# Fitting a nanobody to a methylated-DNA-[protein]-cysteine S-methyltransferase DNA-binding domain

A surface that mixes charged and nonpolar side chains asks two things of a binder: cover the greasy patches, and give nearby charges suitable partners or access to water. This largely helical site belongs to an Actinomycetota protein containing a methylated-DNA-[protein]-cysteine S-methyltransferase DNA-binding domain. All structures and binding effects described here are computed rather than measured.

Target sequence: MKRAPTSSVGLAVRAGRRTGPTPYARAVLDVVDRIPPGRVLTYGDVAELMGRGSPRTVGAVLSEHGREVPWQRVVQASGRPAEPYLREALVLLVEEGCPVQGERVDLAAARWDGQDSTGGR

Starting nanobody: QVQLQESGGGLVQAGGSLRLSCAASGNSIRRYILGWYRQAPGKERELVASISIDRSTDYADSVKGRFTISRDNAKNTVYLQMNSLKPEDTAVYYCAAFSPPRPPGGKYGPDDYDYWGQGTQVTVSS

Modelled complex:
Amino acid sequence: MKRAPTSSVGLAVRAGRRTGPTPYARAVLDVVDRIPPGRVLTYGDVAELMGRGSPRTVGAVLSEHGREVPWQRVVQASGRPAEPYLREALVLLVEEGCPVQGERVDLAAARWDGQDSTGGR
Amino acid sequence: QVQLQESGGGLVQAGGSLRLSCAASGNSIRRYILGWYRQAPGKERELVASISIDRSTDYADSVKGRFTISRDNAKNTVYLQMNSLKPEDTAVYYCAAFSPPRPPGGKYGPDDYDYWGQGTQVTVSS
Repeated sequence: MKRAPTSSVGLAVRAGRRTGPTPYARAVLDVVDRIPPGRVLTYGDVAELMGRGSPRTVGAVLSEHGREVPWQRVVQASGRPAEPYLREALVLLVEEGCPVQGERVDLAAARWDGQDSTGGR
Repeated sequence: QVQLQESGGGLVQAGGSLRLSCAASGNSIRRYILGWYRQAPGKERELVASISIDRSTDYADSVKGRFTISRDNAKNTVYLQMNSLKPEDTAVYYCAAFSPPRPPGGKYGPDDYDYWGQGTQVTVSS
């Protein structure tokens, strides 16, 4: 029913959601944005690194707000990316040099320790 | 944020071919799902073709076998090769993009795309 957000006169623009992320959501996004290419965290790891929240609330934040962060670098406890974008995530992870076997990241090899690189530029 | 600009439209005789290009700037398309939509006068905008990050594709039934979507991440460009054009293909063609993830349970329609080009006119004469 709704038209796509275009420059057409009188059409509603979908891009530019009015409601921004909560402070909790921003904290989740900031953690995810820090994960280096080739490394991953689980949803639980993100919550643990923040010292608050849960895998479910981290997942909800990424589902709602995660479009502009490396969402592919957050995986389930098994190492499997979440549906419905499992295959897309795996392509991105392989391109980044992340060790993947089947549909799972090898967490022993790829789990990020949470430490920022001072020269990570 | 990604900006999209279509090119390659124009007037062509029925049975002819055109290749549309959509150049992206401002961000790499590698994390984006990309699509082509079209809108004829008096009609709703409809999906023509989409291409995912894993390069899987989907096509409207009306264009299957005639149109091919492709992406070149290195050139930051998505293409629509249109063969065996018919007068019914006359429309403004729009390039669109969105990046997963998205709220669970939704089907992917035009309301799900975050970024749109300005459109390019394709006119197929008989």

Numbering runs sequentially along each chain, not by an antibody scheme. Each variant is compared with the reference, the best design so far.

## I to M at position 53, P to L at position 101

This variant is predicted to bind far less tightly than the reference. In the binder's CDR2 loop, I53 rests against target E88, V91 and L92, while P101 in CDR3 fits against target L62, S63, G66 and W71. The variant has no reliable pose. Either substitution could spoil a close fit, and neither is kept.

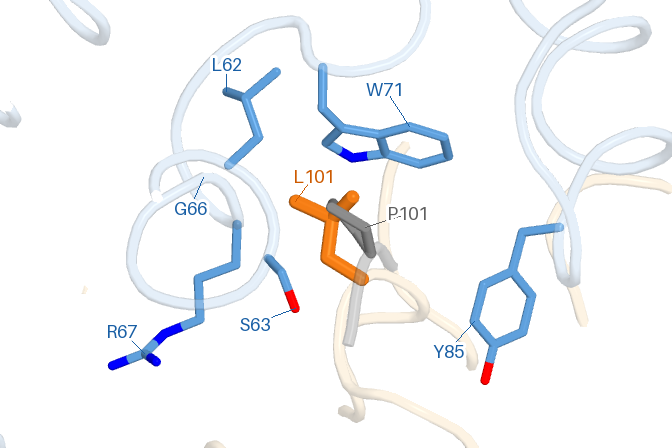
P to L at position 101 near target G66 and W71, with the old side chain gray, the new orange and target residues blue. These views use one predicted model apiece and draw its polar contacts as dashes; the description keeps to bonds found in a majority of the models.

## S to N at position 52, P to D at position 103

Predicted affinity comes out ahead, making this the reference. In CDR2, N52 keeps serine's hydrogen bond to target E88 and adds packing against it. In CDR3, P103 only grazes target S63, E64 and R67, whereas D103 lies against target P84. The pose shifts, and binder R102 gains a backbone hydrogen bond to target Y85. Either substitution may be responsible.

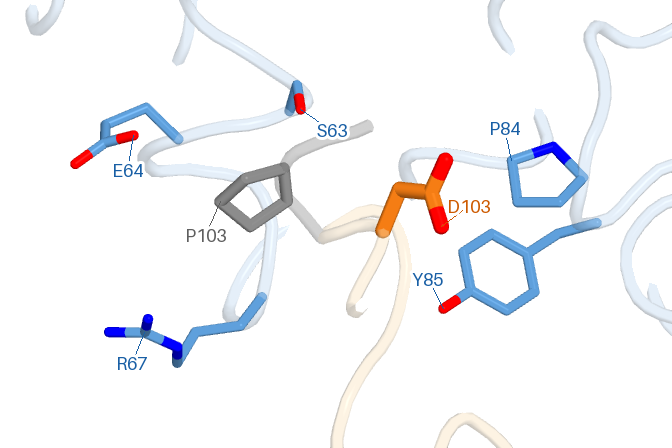
P to D at position 103, with target S63, R67 and P84.

## S to Y at position 99, R to L at position 102

The prediction is a large regression, so the reference stands. Within CDR3, S99 hydrogen-bonds to the backbone of target R67, and R102 makes a backbone hydrogen bond with target Y85. The variant cannot be placed with confidence. Tyrosine may be too bulky for serine's space, though leucine could also contribute.

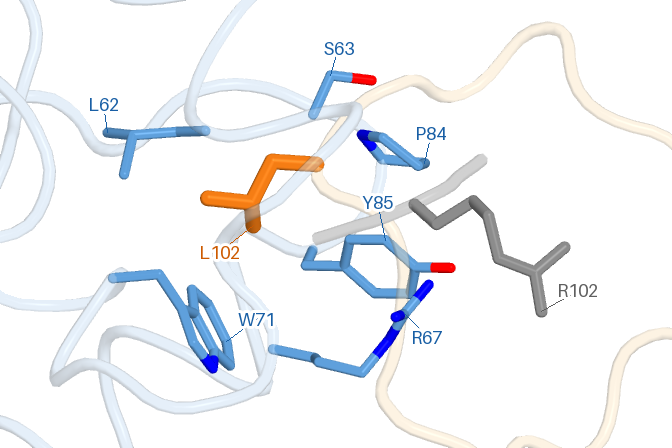
R to L at position 102, overlaid on the reference pose near target R67 and Y85.

## R to Y at position 31, D to S at position 54

This variant is expected to bind much more weakly and is set aside. R31 in CDR1 lies against target P70 and L92, and D54 in CDR2 forms a salt bridge with target R87. Neutral serine cannot replace that charge pair, but with two substitutions and no dependable pose, the cause stays open.

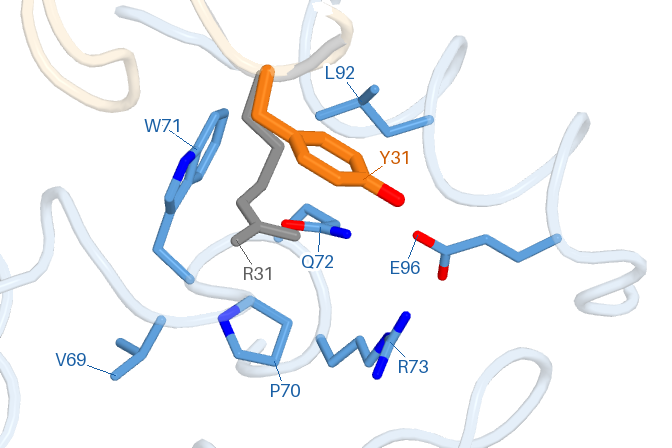
R to Y at position 31, overlaid on the reference pose near target P70 and L92.

## S to G at position 99, P to I at position 100

Computed affinity comes out ahead, and both CDR3 substitutions carry forward. G99 gives up serine's hydrogen bond to target R67. I100 keeps proline's packing against target W71 and Y85, reaches target E88 and makes a backbone hydrogen bond to W71. A more flexible loop may settle better here.

As the pose shifts, binder Y32 hydrogen-bonds to target E68 and binder R55 pairs with target E95, while binder Q1 and R102 lose backbone hydrogen bonds.

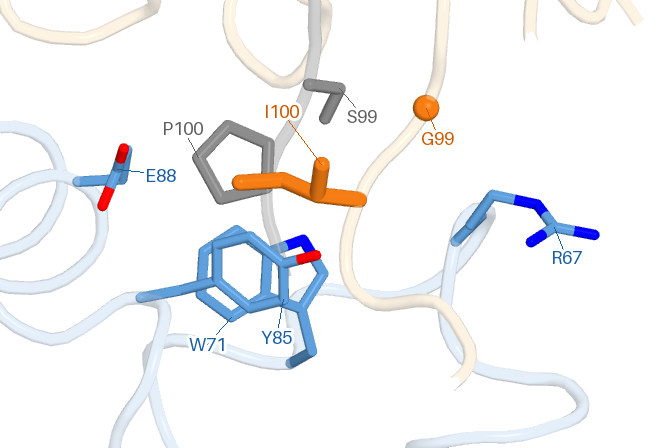
S to G at position 99 and P to I at position 100, with target R67, W71, Y85 and E88.

## R to F at position 31, D to E at position 54

The modelled result is a steep regression, and neither substitution is kept. Binder R31 now hydrogen-bonds to the backbone of target V69 and contacts target P70, W71 and L92. Phenylalanine's side chain cannot donate that bond. Glutamate keeps the charge facing target R87 but may overreach. No trustworthy pose separates these possibilities.

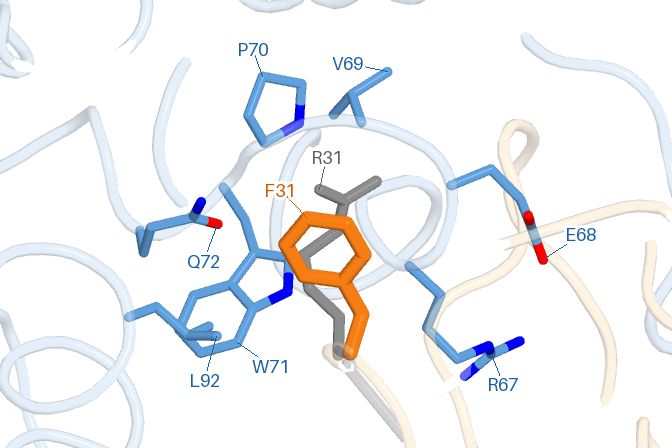
R to F at position 31, overlaid on the reference pose near target V69, W71 and L92.

## N to S at position 52, Y to R at position 108

This variant is predicted to bind less tightly, leaving the reference unchanged. Binder S52 loses asparagine's hydrogen bond to target E88. In CDR3, where Y108 has no stable contact, R108 forms a salt bridge with that glutamate, hydrogen-bonds to the backbone of target P84 and meets target Y85.

However, the pose shifts, and alongside other gains, binder Y32 and R55 lose their bonds to target E68 and E95. An attractive new salt bridge need not improve the whole interface.

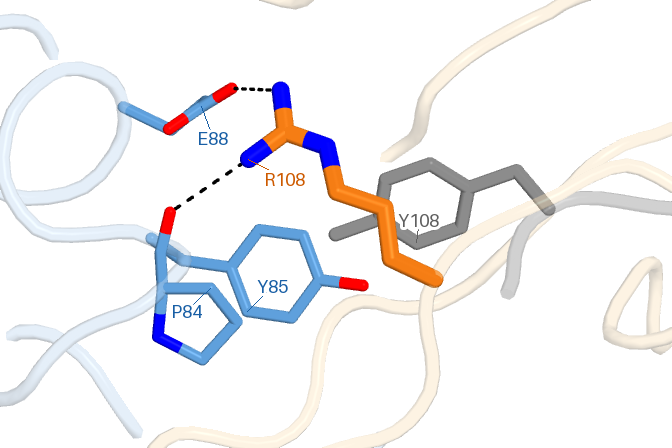
Y to R at position 108 near target P84, Y85 and E88, with the old binder overlaid on the new pose.

## N to Y at position 27, R to E at position 30

Predicted affinity falls far behind, and the pair is dropped. In CDR1, N27 only brushes target E68, but R30 forms salt bridges with target E95 and E96. Reversing its charge probably turns attraction into repulsion, although the variant's placement is uncertain.

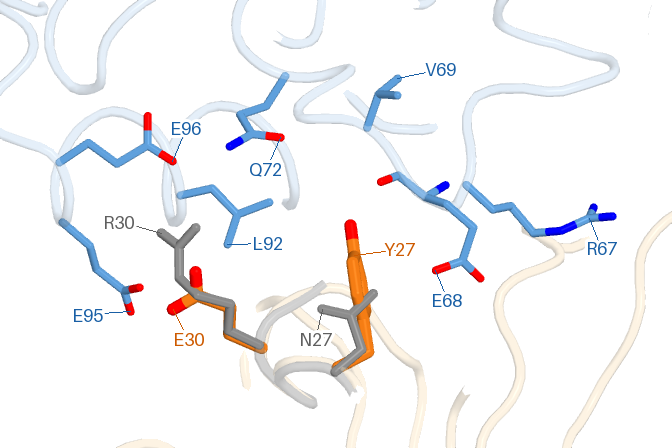
N to Y at position 27 and R to E at position 30, overlaid on the reference pose near target E68, E95 and E96.

## R to L at position 31, P to T at position 104

A large regression is computed, so the reference holds. Leucine cannot reproduce binder R31's hydrogen bond to target V69. P104 in CDR3 scarcely meets target S63, but its ring may help shape the loop. Without a credible pose, neither explanation is established.

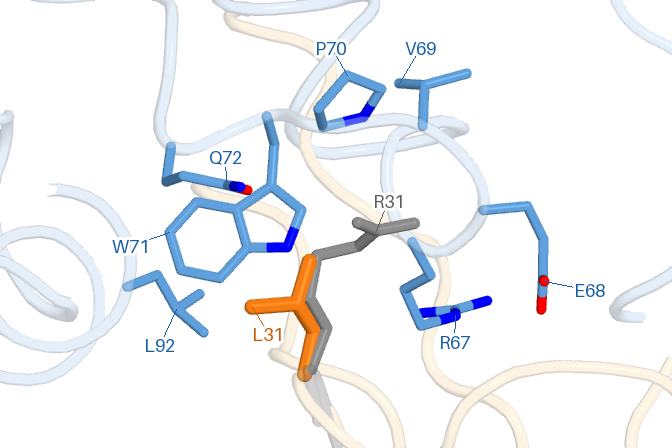
R to L at position 31, overlaid on the reference pose near target V69, P70 and L92.

## P to R at position 101, P to Y at position 110

This variant is expected to bind far less tightly and is discarded. Binder P101 nestles against target G66, R67, W71 and Y85, whereas binder P110 only skims target R14. No clear pose emerges, but a long, positive arginine plausibly fits poorly in a compact site beside target R67.

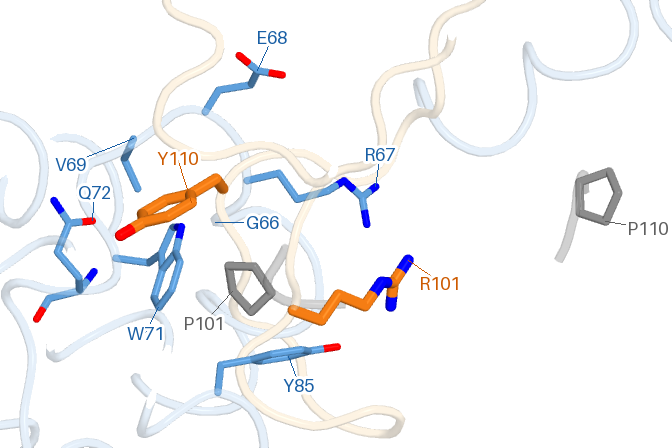
P to R at position 101 and P to Y at position 110, overlaid on the reference pose with target R67, W71 and Y85.

## Y to E at position 32, D to E at position 111

Modelled affinity comes out far behind, and the reference stays. Y32 in CDR1 hydrogen-bonds to target E68, while D111 in CDR3 hardly reaches target R14. Placing one glutamate opposite another is the likelier problem, though the variant's pose is unresolved.

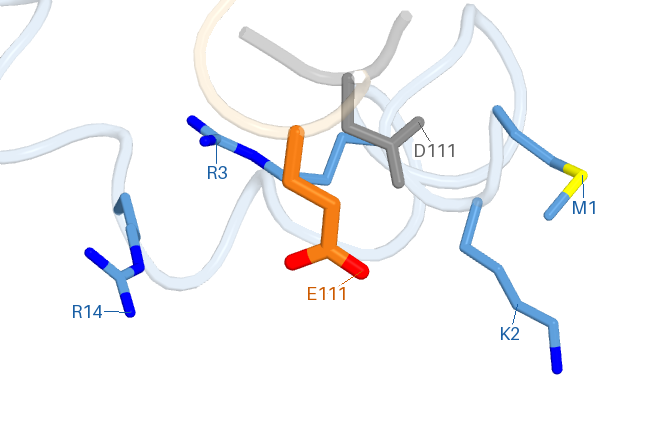
D to E at position 111, with target R3 and R14.

## D to S at position 54, I to L at position 100

The prediction is a large step backward, and neither substitution survives. In a shifted pose, binder S54 touches target R87 but forms no salt bridge. Binder L100 still meets target W71 and Y85, yet loses the backbone hydrogen bond to W71 and the packing against target E88. Both charge and side-chain branching may matter.

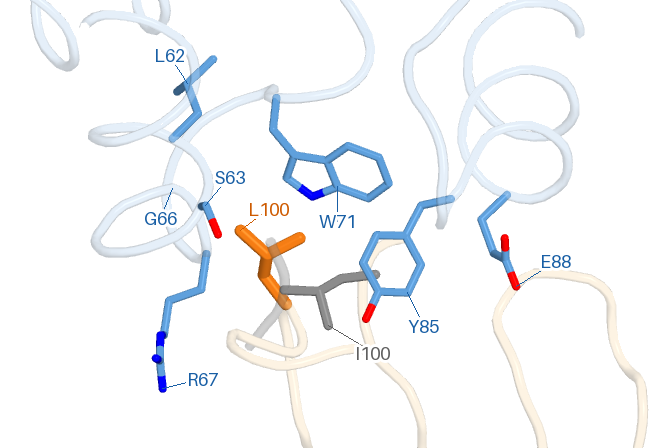
I to L at position 100, with target W71, Y85 and E88.

## R to Y at position 31, F to L at position 98

This variant is predicted to bind more tightly and becomes the reference. Of arginine's contacts, binder Y31 retains only target L92. Neither F98 nor L98 in CDR3 steadily touches the target. The pose shifts: binder I53 gains target V91, binder R102 regains its backbone hydrogen bond to target Y85, and binder Y32 loses its bond to target E68.

The local contacts do not explain the gain. Still, Y31 is acceptable here, which casts suspicion on its earlier partner, D to S at position 54, although the reference also differs.

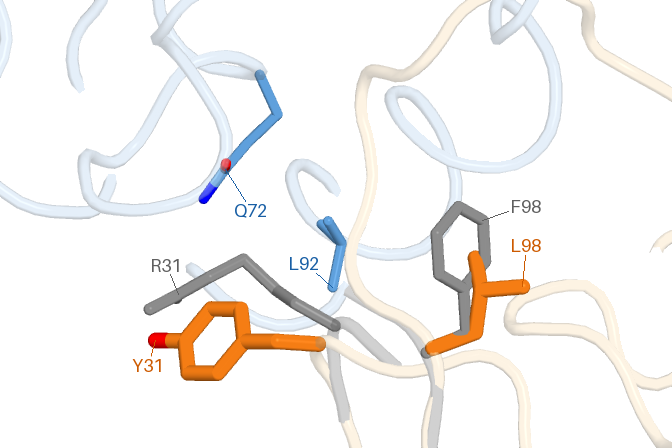
R to Y at position 31 and F to L at position 98, with target Q72 and L92 and the old binder overlaid on the new pose.

## I to N at position 53, Y to V at position 108

Computed affinity trails far behind, so the pair is dropped. Polar asparagine probably suits target V91 and L92 less well than binder I53 does. Valine also lacks the hydroxyl of binder Y108, which now hydrogen-bonds to target Y85. The variant has no dependable placement.

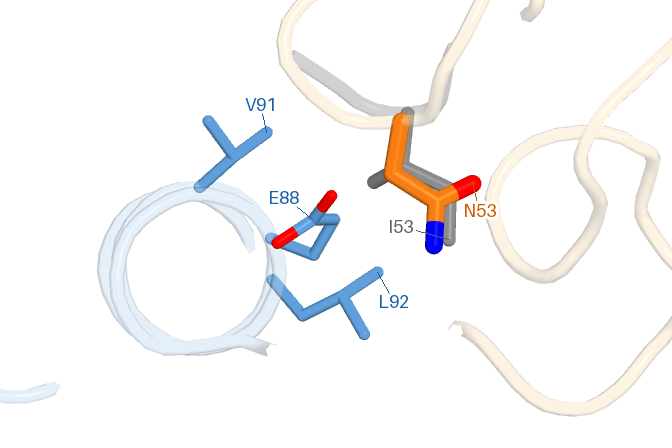
I to N at position 53, overlaid on the reference pose near target E88, V91 and L92.

## D to Y at position 54, P to S at position 104

A major regression is predicted, and the reference remains. Tyrosine removes the charge that pairs binder D54 with target R87. Binder P104 has no lasting contact, so any effect there is probably indirect. The pose is uncertain, but the lost salt bridge is a reasonable suspect.

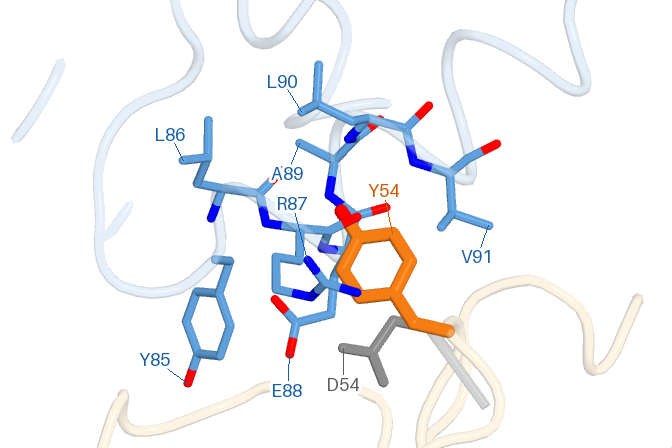
D to Y at position 54, overlaid on the reference pose near target R87 and E88.

## R to K at position 30, R to N at position 102

This variant is modelled to bind much less tightly and is not kept. Binder R30 pairs with target E95 and E96 and hydrogen-bonds to the backbone of target L92. Lysine keeps the charge but may not span all three partners. Replacing binder R102 could disturb its backbone bond to target Y85, despite removing a positive charge near target R67. No reliable pose settles the matter.

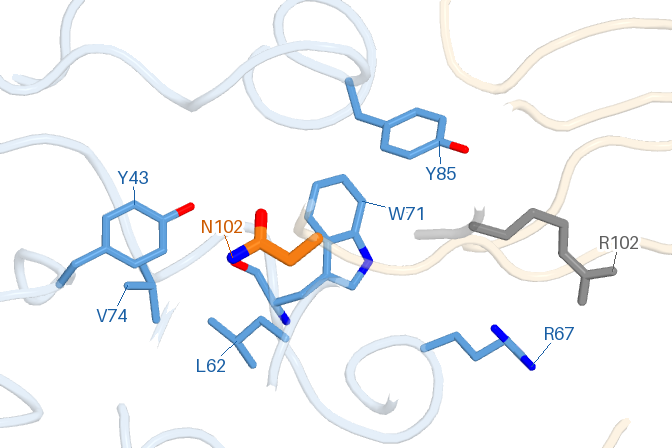
R to N at position 102, overlaid on the reference pose near target R67 and Y85.

## R to F at position 30, P to Y at position 101

Expected affinity comes out far behind, leaving the reference in place. Phenylalanine cannot form binder R30's salt bridges, and tyrosine may crowd the space binder P101 occupies beside target G66 and W71. Both are inferences, as no convincing pose emerges.

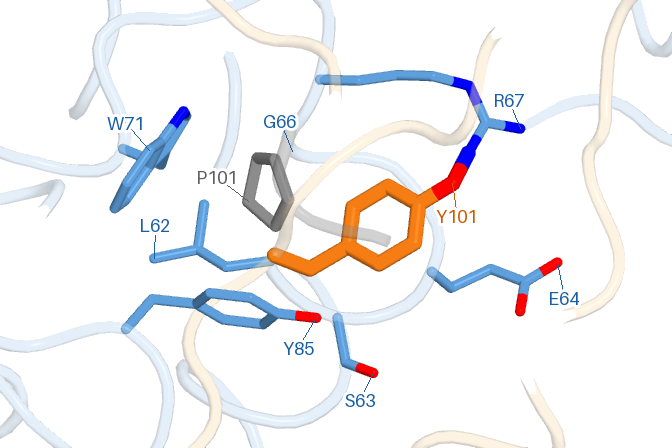
P to Y at position 101, with target G66, R67, W71 and Y85.

## The resulting design

The best design combines Y31, N52, L98, G99, I100 and D103. It is predicted to bind far better than the starting nanobody, with a confidently modelled interface.

Final sequence: QVQLQESGGGLVQAGGSLRLSCAASGNSIRYYILGWYRQAPGKERELVASINIDRSTDYADSVKGRFTISRDNAKNTVYLQMNSLKPEDTAVYYCAALGIPRDPGGKYGPDDYDYWGQGTQVTVSS

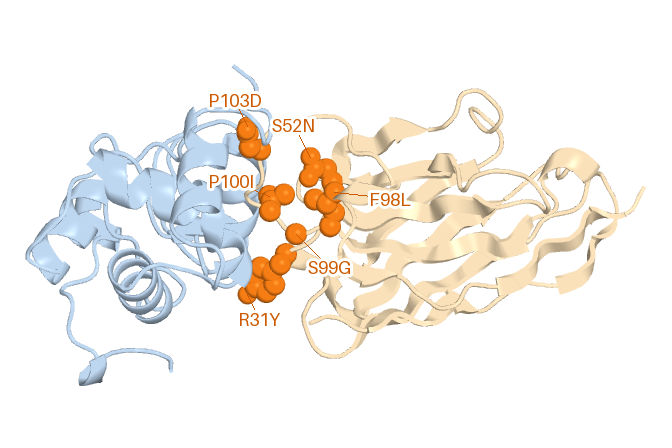
The final complex, with the target pale blue, the binder pale orange and side chains that differ from the start as orange spheres.

## What this target wants

The predictions favor matched charges around closely fitted nonpolar contacts. On the binder, that means arginine at position 30 facing target E95 and E96, and aspartate at 54 facing target R87. Isoleucine at 53 covers target V91 and L92, and asparagine at 52 hydrogen-bonds to target E88. In CDR3, a small residue at 99 precedes I100 and P101, which fit against target W71 and Y85, while binder R102 and Y108 add hydrogen bonds to that tyrosine.

The predictions disfavor acidic residues at binder positions 30 and 32, a polar one at 53, and larger ones at 99 and 101. Even conservative substitutions at 30, 54 and 100 appear in much poorer variants. Because every substitution comes with a partner, these preferences remain inferences about individual positions.